The target is a phage protein.

Target sequence: MGLLPARTAVLNYMSTVDEADTQQVMLALKSQYGREKQFTEPLFLEHLMSLECNGYLEQTGYDLDELGNLRIRYKITEDGQSAVEKYVVKEFRH

Starting minibinder: SEKELRRAVKKVVRPLLQVLMDLMKQIKEAAGKDEKLVKELVAEAMEVVEIIKAIHRKYPYFFPIDDDDDQ

Folding the sequences together gives this model.
Amino acid sequence: MGLLPARTAVLNYMSTVDEADTQQVMLALKSQYGREKQFTEPLFLEHLMSLECNGYLEQTGYDLDELGNLRIRYKITEDGQSAVEKYVVKEFRH
Amino acid sequence: SEKELRRAVKKVVRPLLQVLMDLMKQIKEAAGKDEKLVKELVAEAMEVVEIIKAIHRKYPYFFPIDDDDDQ
């Protein structure tokens, strides 16, 4: 299985869960993307924000976890699910 | 040129992402110690998020879902 572009892979993962924050997304993609230079929290935050601006995700909230980390949470929209079907070849979808 | 504009836009976004990361670090350091400061820093972090989002909305074709140029 080849690699999707990172932002596409983020949206694809979001289609498999009810909601996620940046750390949950990175954990899920670490085995496939963790060796890339761009596998960094700031870039994955930007991926999530970009996908929200496209209408593919929506922010569901934010809070601090017990360690004081700010977590911004997102969920996929109906348009995001359609985008996965349009831009992700069927073999990469779960 | 379009390539030069795309590069310039990303050069603006990159420092903003770093500001956001620095704010998140400060929030973590203040958590459990100075909750008034935490509240102020969270508000600042969410303002930076809104600024980054505004840039993405203005230039959506520079941030497509299948963008593979962030190497």

All structures here are models, and whether a change strengthens, weakens or preserves binding is computed rather than measured.

## Candidate 1: I52R and D70I

Binder I52, on helix 2, rests against target M49, while D70 in the binder's tail touches target Q38. Modelling the two swaps suggests poorer binding.

R52 keeps M49 and adds a salt bridge to target E46 and a hydrogen bond to target S50, but binder H56 loses E46. I70 makes no lasting contact. The arginine may merely take over its neighbour's partner.

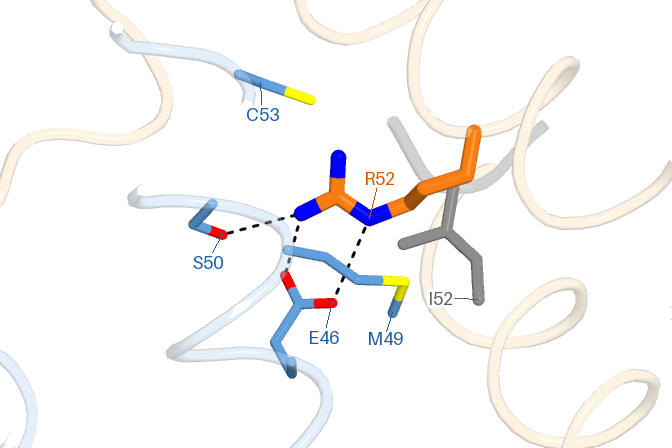
I52R with target E46, M49, S50 and C53, showing the old side chain in gray, the new one in orange and target residues in blue. These views use one predicted model apiece and draw its polar contacts as dashes; the text follows the consensus of the predictions, so the two can differ.

## Candidate 2: H56N and D66E

Binder H56, on helix 2, hydrogen-bonds to target E46 and S50 and touches C53; D66 in the tail grazes target P5 and T8. This pair seems, in the prediction, to hurt binding.

E66 reaches target Y87, but N56 retains only C53. Asparagine is probably too small to cover this stretch of target helix.

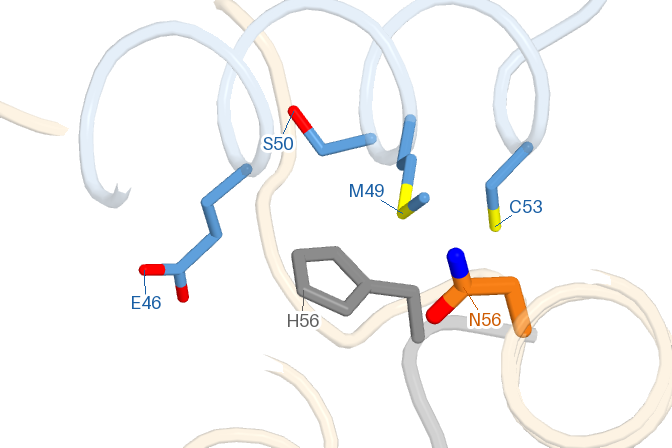
H56N with target E46, M49, S50 and C53.

## Candidate 3: M21W and F63W

Binder M21, on helix 1, lies against target E41 and P42, and the backbone of tail residue F63 hydrogen-bonds to target R7 and S50. The computed result is a regression from the running best.

W21 finds no new partners. W63 leans on S50 and moves its backbone bond to target N54. Three side-chain contacts disappear along the binder's helices, so the bulky rings may disturb the fit.

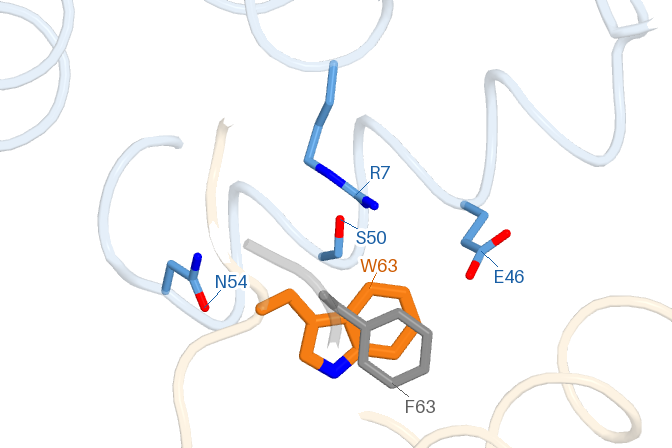
F63W with target R7, E46, S50 and N54.

## Candidate 4: M21K and D68N

Binder M21 again starts against target E41 and P42, while D68 in the tail brushes target P5. Introduced together, these swaps are predicted to impair binding.

N68 sits closer against P5. K21 keeps P42 but loses E41, forming no salt bridge despite the opposite charge. Methionine's flexible, nonpolar chain may suit this spot better than lysine or tryptophan.

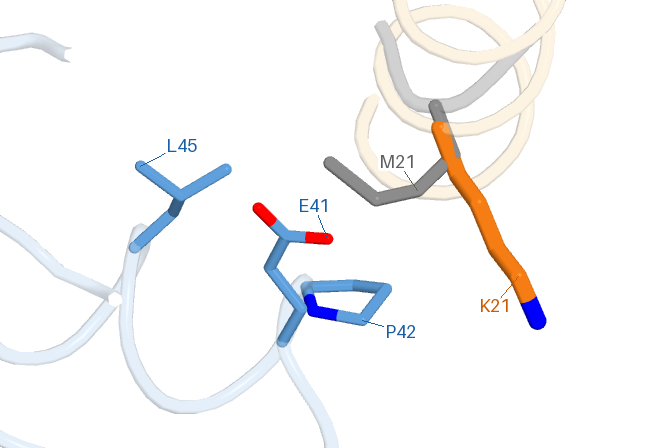
M21K with target E41, P42 and L45.

## Candidate 5: P60A and I65M

Both positions are in the binder's tail. P60 has no regular partner, whereas I65 hydrogen-bonds through its backbone to target T8 and nestles among T8, L11, Y56 and Y87. The computed call is unfavorable.

A60 skims target N54. M65 adds target R7 and L51 but loses the backbone-to-backbone bond with T8. Replacing a rigid proline and a branched isoleucine may loosen the tail, outweighing the wider reach.

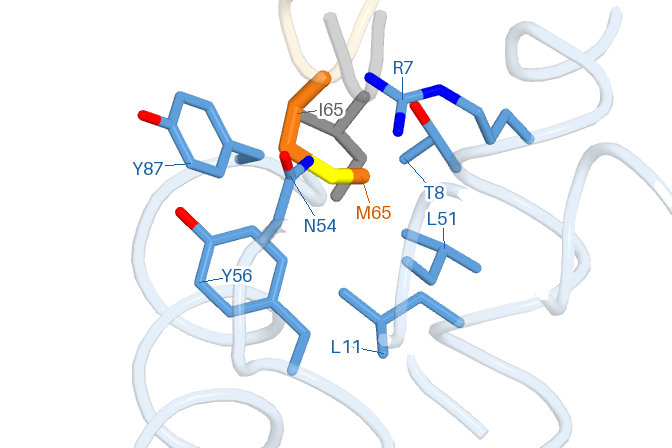
I65M with target R7, T8, L11, L51, N54, Y56 and Y87.

## Candidate 6: A45L and R57G

On binder helix 2, A45 just reaches target L70, and R57 lies against target C53. The mutant's predicted binding is diminished.

L45 of the binder now presses on target L70, but binder M24 loses that contact, suggesting an exchange rather than a gain. G57 nearly lets go of C53, and glycine may also weaken the helix.

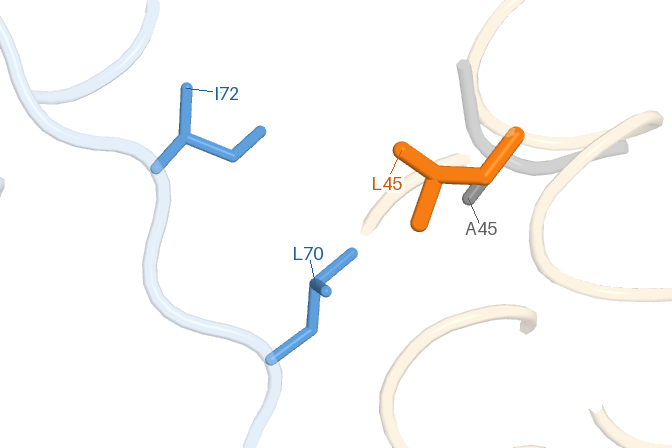
A45L with target L70 and I72.

## Candidate 7: L17G and I65L

Binder L17, on helix 1, covers target P42 and E46, and I65 occupies the patch around target T8 and L11. The model suggests poorer binding for this candidate.

G17 leaves only a glancing contact with P42. L65 gains target R7 but gives up target Y56 and the backbone-to-backbone bond to T8. Either the gap on helix 1 or the reseated tail could be responsible.

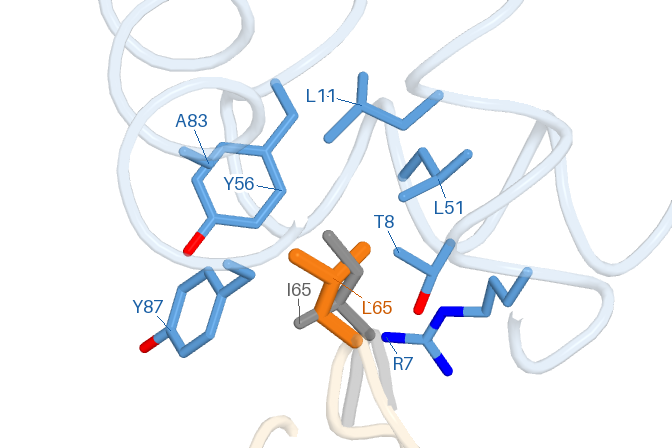
I65L with target R7, T8, L11, L51, Y56, A83 and Y87.

## Candidate 8: M24N and V49A

Binder M24, on helix 1, touches target L45 and L70; V49, on helix 2, meets target M49. The pair looks roughly binding-neutral in the model.

N24 keeps only L70, and A49 hardly reaches M49. Binder L20 and I27 pick up target L45 and L70 respectively, which may compensate for the smaller side chains.

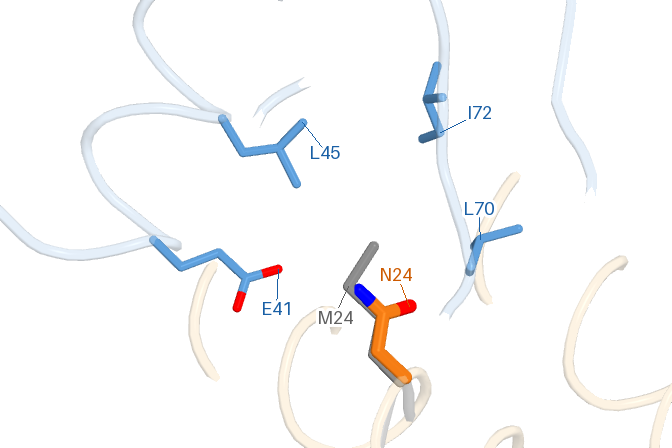
M24N with target E41, L45, L70 and I72.

## Candidate 9: L17Y and M24K

On binder helix 1, L17 contacts target P42 and E46, and M24 contacts target L45 and L70. The prediction is an improvement on the running best, so both swaps carry forward.

Y17 spreads across target L45, E46 and M49. K24 stays against L70, hydrogen-bonds to its backbone and forms a salt bridge with target E41. Lysine plausibly fits because its hydrocarbon stem preserves packing while its charged tip finds polar partners. Binder R14 also gains a salt bridge to target E46.

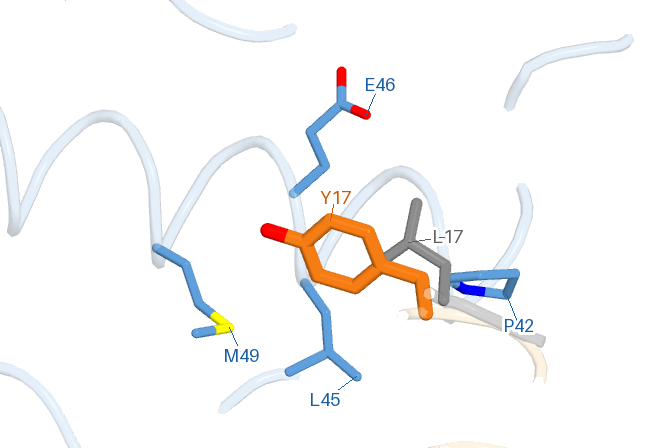
L17Y with target P42, L45, E46 and M49.

## Candidate 10: R14A and H56F

In the new running best, R14 on binder helix 1 pairs with target E46, and H56 lies against target M49, S50 and C53. These swaps are predicted to impair binding severely.

A14 loses the salt bridge, and binder K10 takes it over while coming close to the like-charged target R7. F56 keeps histidine's three partners. The charge rearrangement or the larger ring may be costly, but the two cannot be separated.

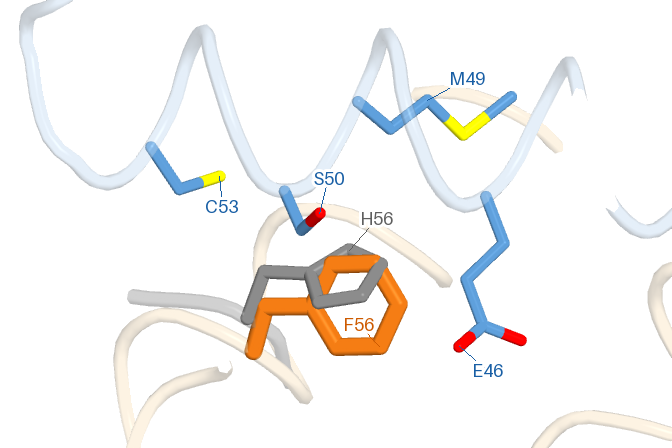
H56F with target E46, M49, S50 and C53.

## Candidate 11: Y17L and H56I

Binder Y17 spans target L45, E46 and M49, while H56 faces target M49, S50 and C53. The computed verdict is favorable, and this becomes the running best, carrying K24 and I56 with the original L17 restored.

L17 returns to target P42 and E46. I56 keeps the same three partners, and binder K53 regains its salt bridge to target E52. A compact nonpolar side chain may fit beside methionine and cysteine better than a ring or a short amide, though the swap at 17 could also contribute.

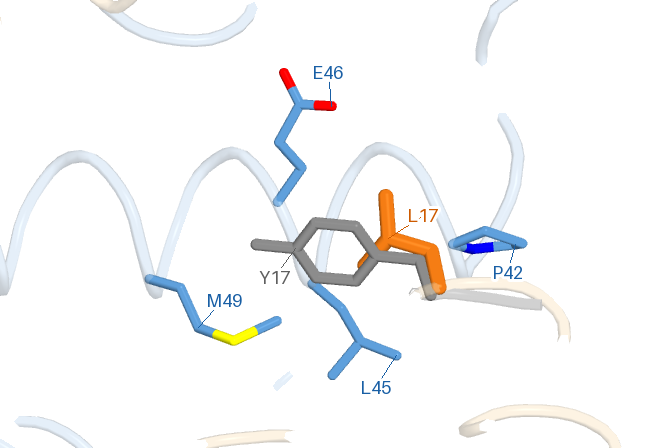
Y17L with target P42, L45, E46 and M49.

## Candidate 12: P60G and I65D

Binder P60 now grazes target N54, and I65 holds target T8, L11 and Y87. Binding is expected to be diminished in this mutant.

G60 makes no stable contact, and D65 has only a backbone bond to target R7. Binder F63 loses its partners too. A charge probably fits the largely nonpolar patch poorly, and glycine may add slack as the tail rearranges.

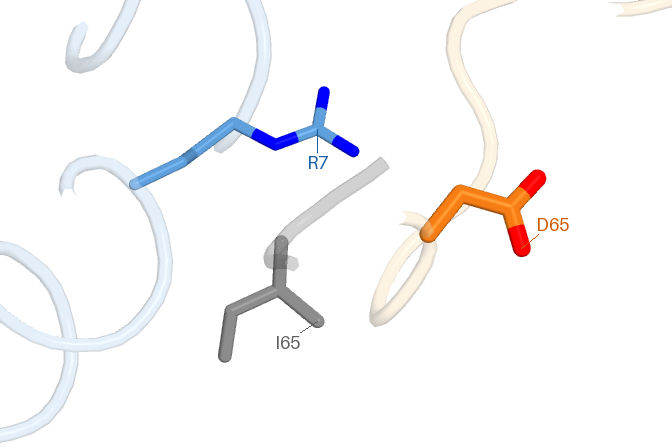
I65D with target R7, the old binder laid onto the new pose.

## Candidate 13: L17Y and F63T

Binder L17 touches target P42 and E46. F63 lies on target E46 and S50, with a backbone bond to target N54. Modelling suggests much poorer binding.

Y17 makes the same contacts as in candidate 9. T63 trades all of phenylalanine's contacts for a backbone bond to target R7, and binder I65 loses its backbone-to-backbone bond with T8. Since Y17 was tolerated earlier, losing the ring at 63 is the likelier cause.

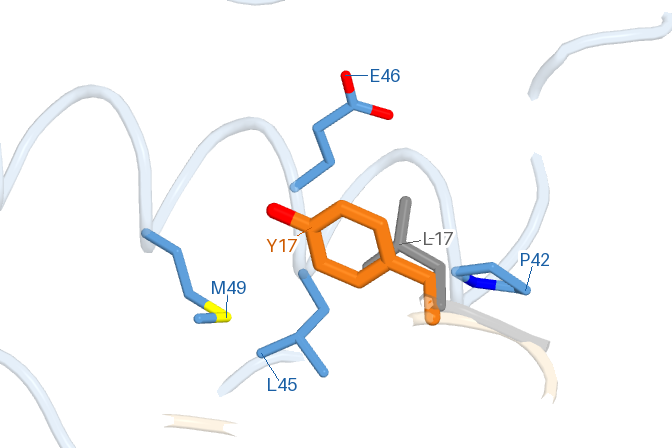
L17Y with target P42, L45, E46 and M49.

## Candidate 14: P60S and P64S

In the binder's tail, P60 lightly contacts target N54, and the backbone of P64 bonds to target R7. The swaps appear about neutral for predicted binding, and neither is kept.

S60 drifts off N54, while S64 preserves the R7 bond, which needs no particular side chain. Binder I65 loses its hydrogen bonds to T8, perhaps offset by new contacts such as a salt bridge from binder K10 to target E46.

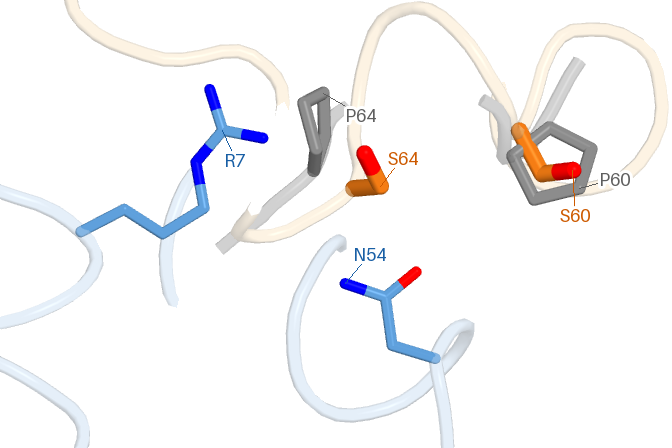
P64S and P60S with target R7 and N54.

## Candidate 15: F62P and I65D

Binder F62, in the tail, has no consistent target partner, while I65 grips target T8, L11 and Y87. The prediction shows essentially no change from the running best, which stays in place.

D65 leaves the target, but P62 gains a backbone bond to target R7, and binder V13, R14 and Y61 add contacts with target E46. These may offset the loss, though the contacts do not clearly explain the tie.

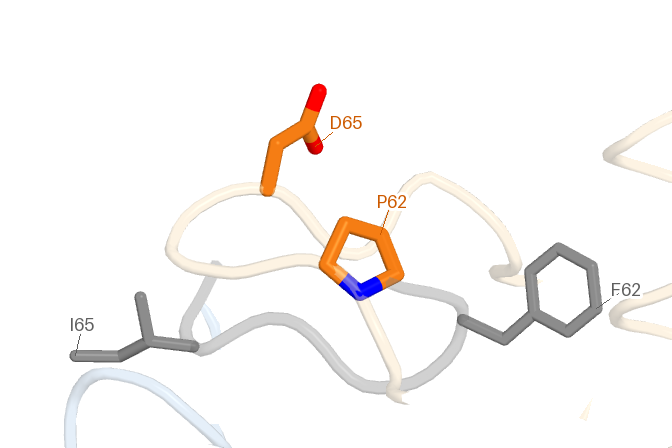
I65D and F62P, the old binder laid onto the new pose, with no target residue near enough to draw.

## Candidate 16: P64F and I65D

Binder P64 bonds through its backbone to target R7, next to I65 in the patch around target T8. Together, these swaps are expected to impair binding.

F64 settles against target R7, S50 and N54, but D65 is again unattached. Binder F63 loses S50 and N54, and binder D67 loses its salt bridge to R7. The new ring apparently displaces its neighbour without replacing the lost anchor.

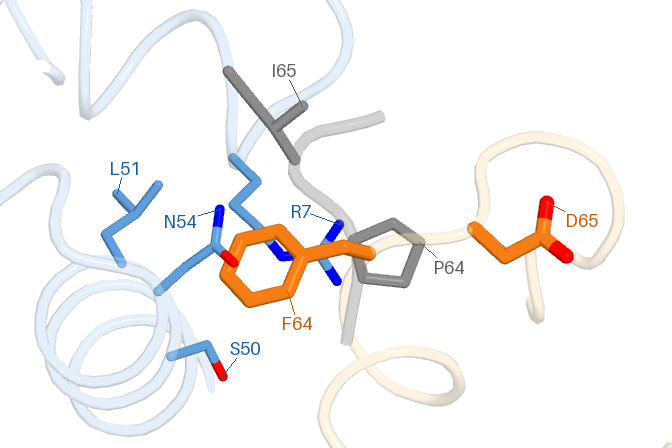
I65D and P64F with target R7, S50, L51 and N54, the old binder laid onto the new pose.

## What the target wants

The best design overall is candidate 11, which differs from the start by M24K and H56I. It has a confidently modelled interface and is predicted to bind better than the starting binder.

Final sequence: SEKELRRAVKKVVRPLLQVLMDLKKQIKEAAGKDEKLVKELVAEAMEVVEIIKAIIRKYPYFFPIDDDDDQ

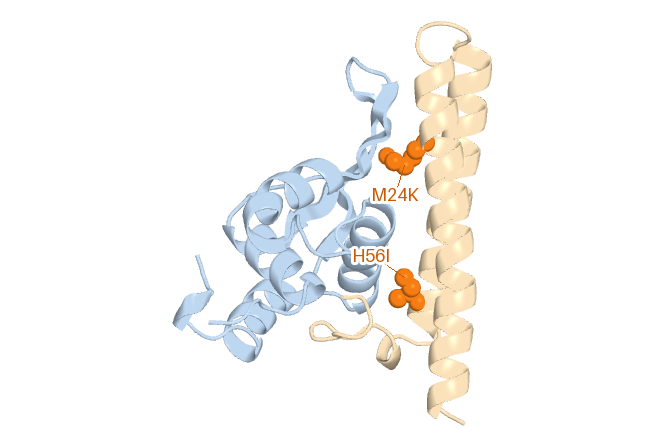
The final complex, with the target pale blue, the binder pale orange and side chains that differ from the start as orange spheres.

Every candidate pairs two swaps, so preferences at single positions are inferences. On binder helix 1, the predictions favor substantial hydrophobic side chains at 17 and 21, with leucine and methionine lying over target E41, P42 and E46. They favor lysine at 24, bridging target E41 and the L70 backbone. On helix 2, they favor isoleucine at 56 against target M49, S50 and C53, with I52 and R57 alongside and K53 paired with target E52. In the tail, they favor phenylalanine at 63 and isoleucine at 65, which combines backbone bonds to target T8 with nonpolar contact at L11 and Y87.

The predictions argue against glycine at 17, 57 or 60, tryptophan or lysine at 21, and threonine or tryptophan at 63. They also disfavor asparagine at 56, and phenylalanine there together with loss of R14. No replacement for I65 comes out ahead, although aspartate ties when paired with P62. A new contact often brings no predicted benefit when a neighbouring residue loses its own.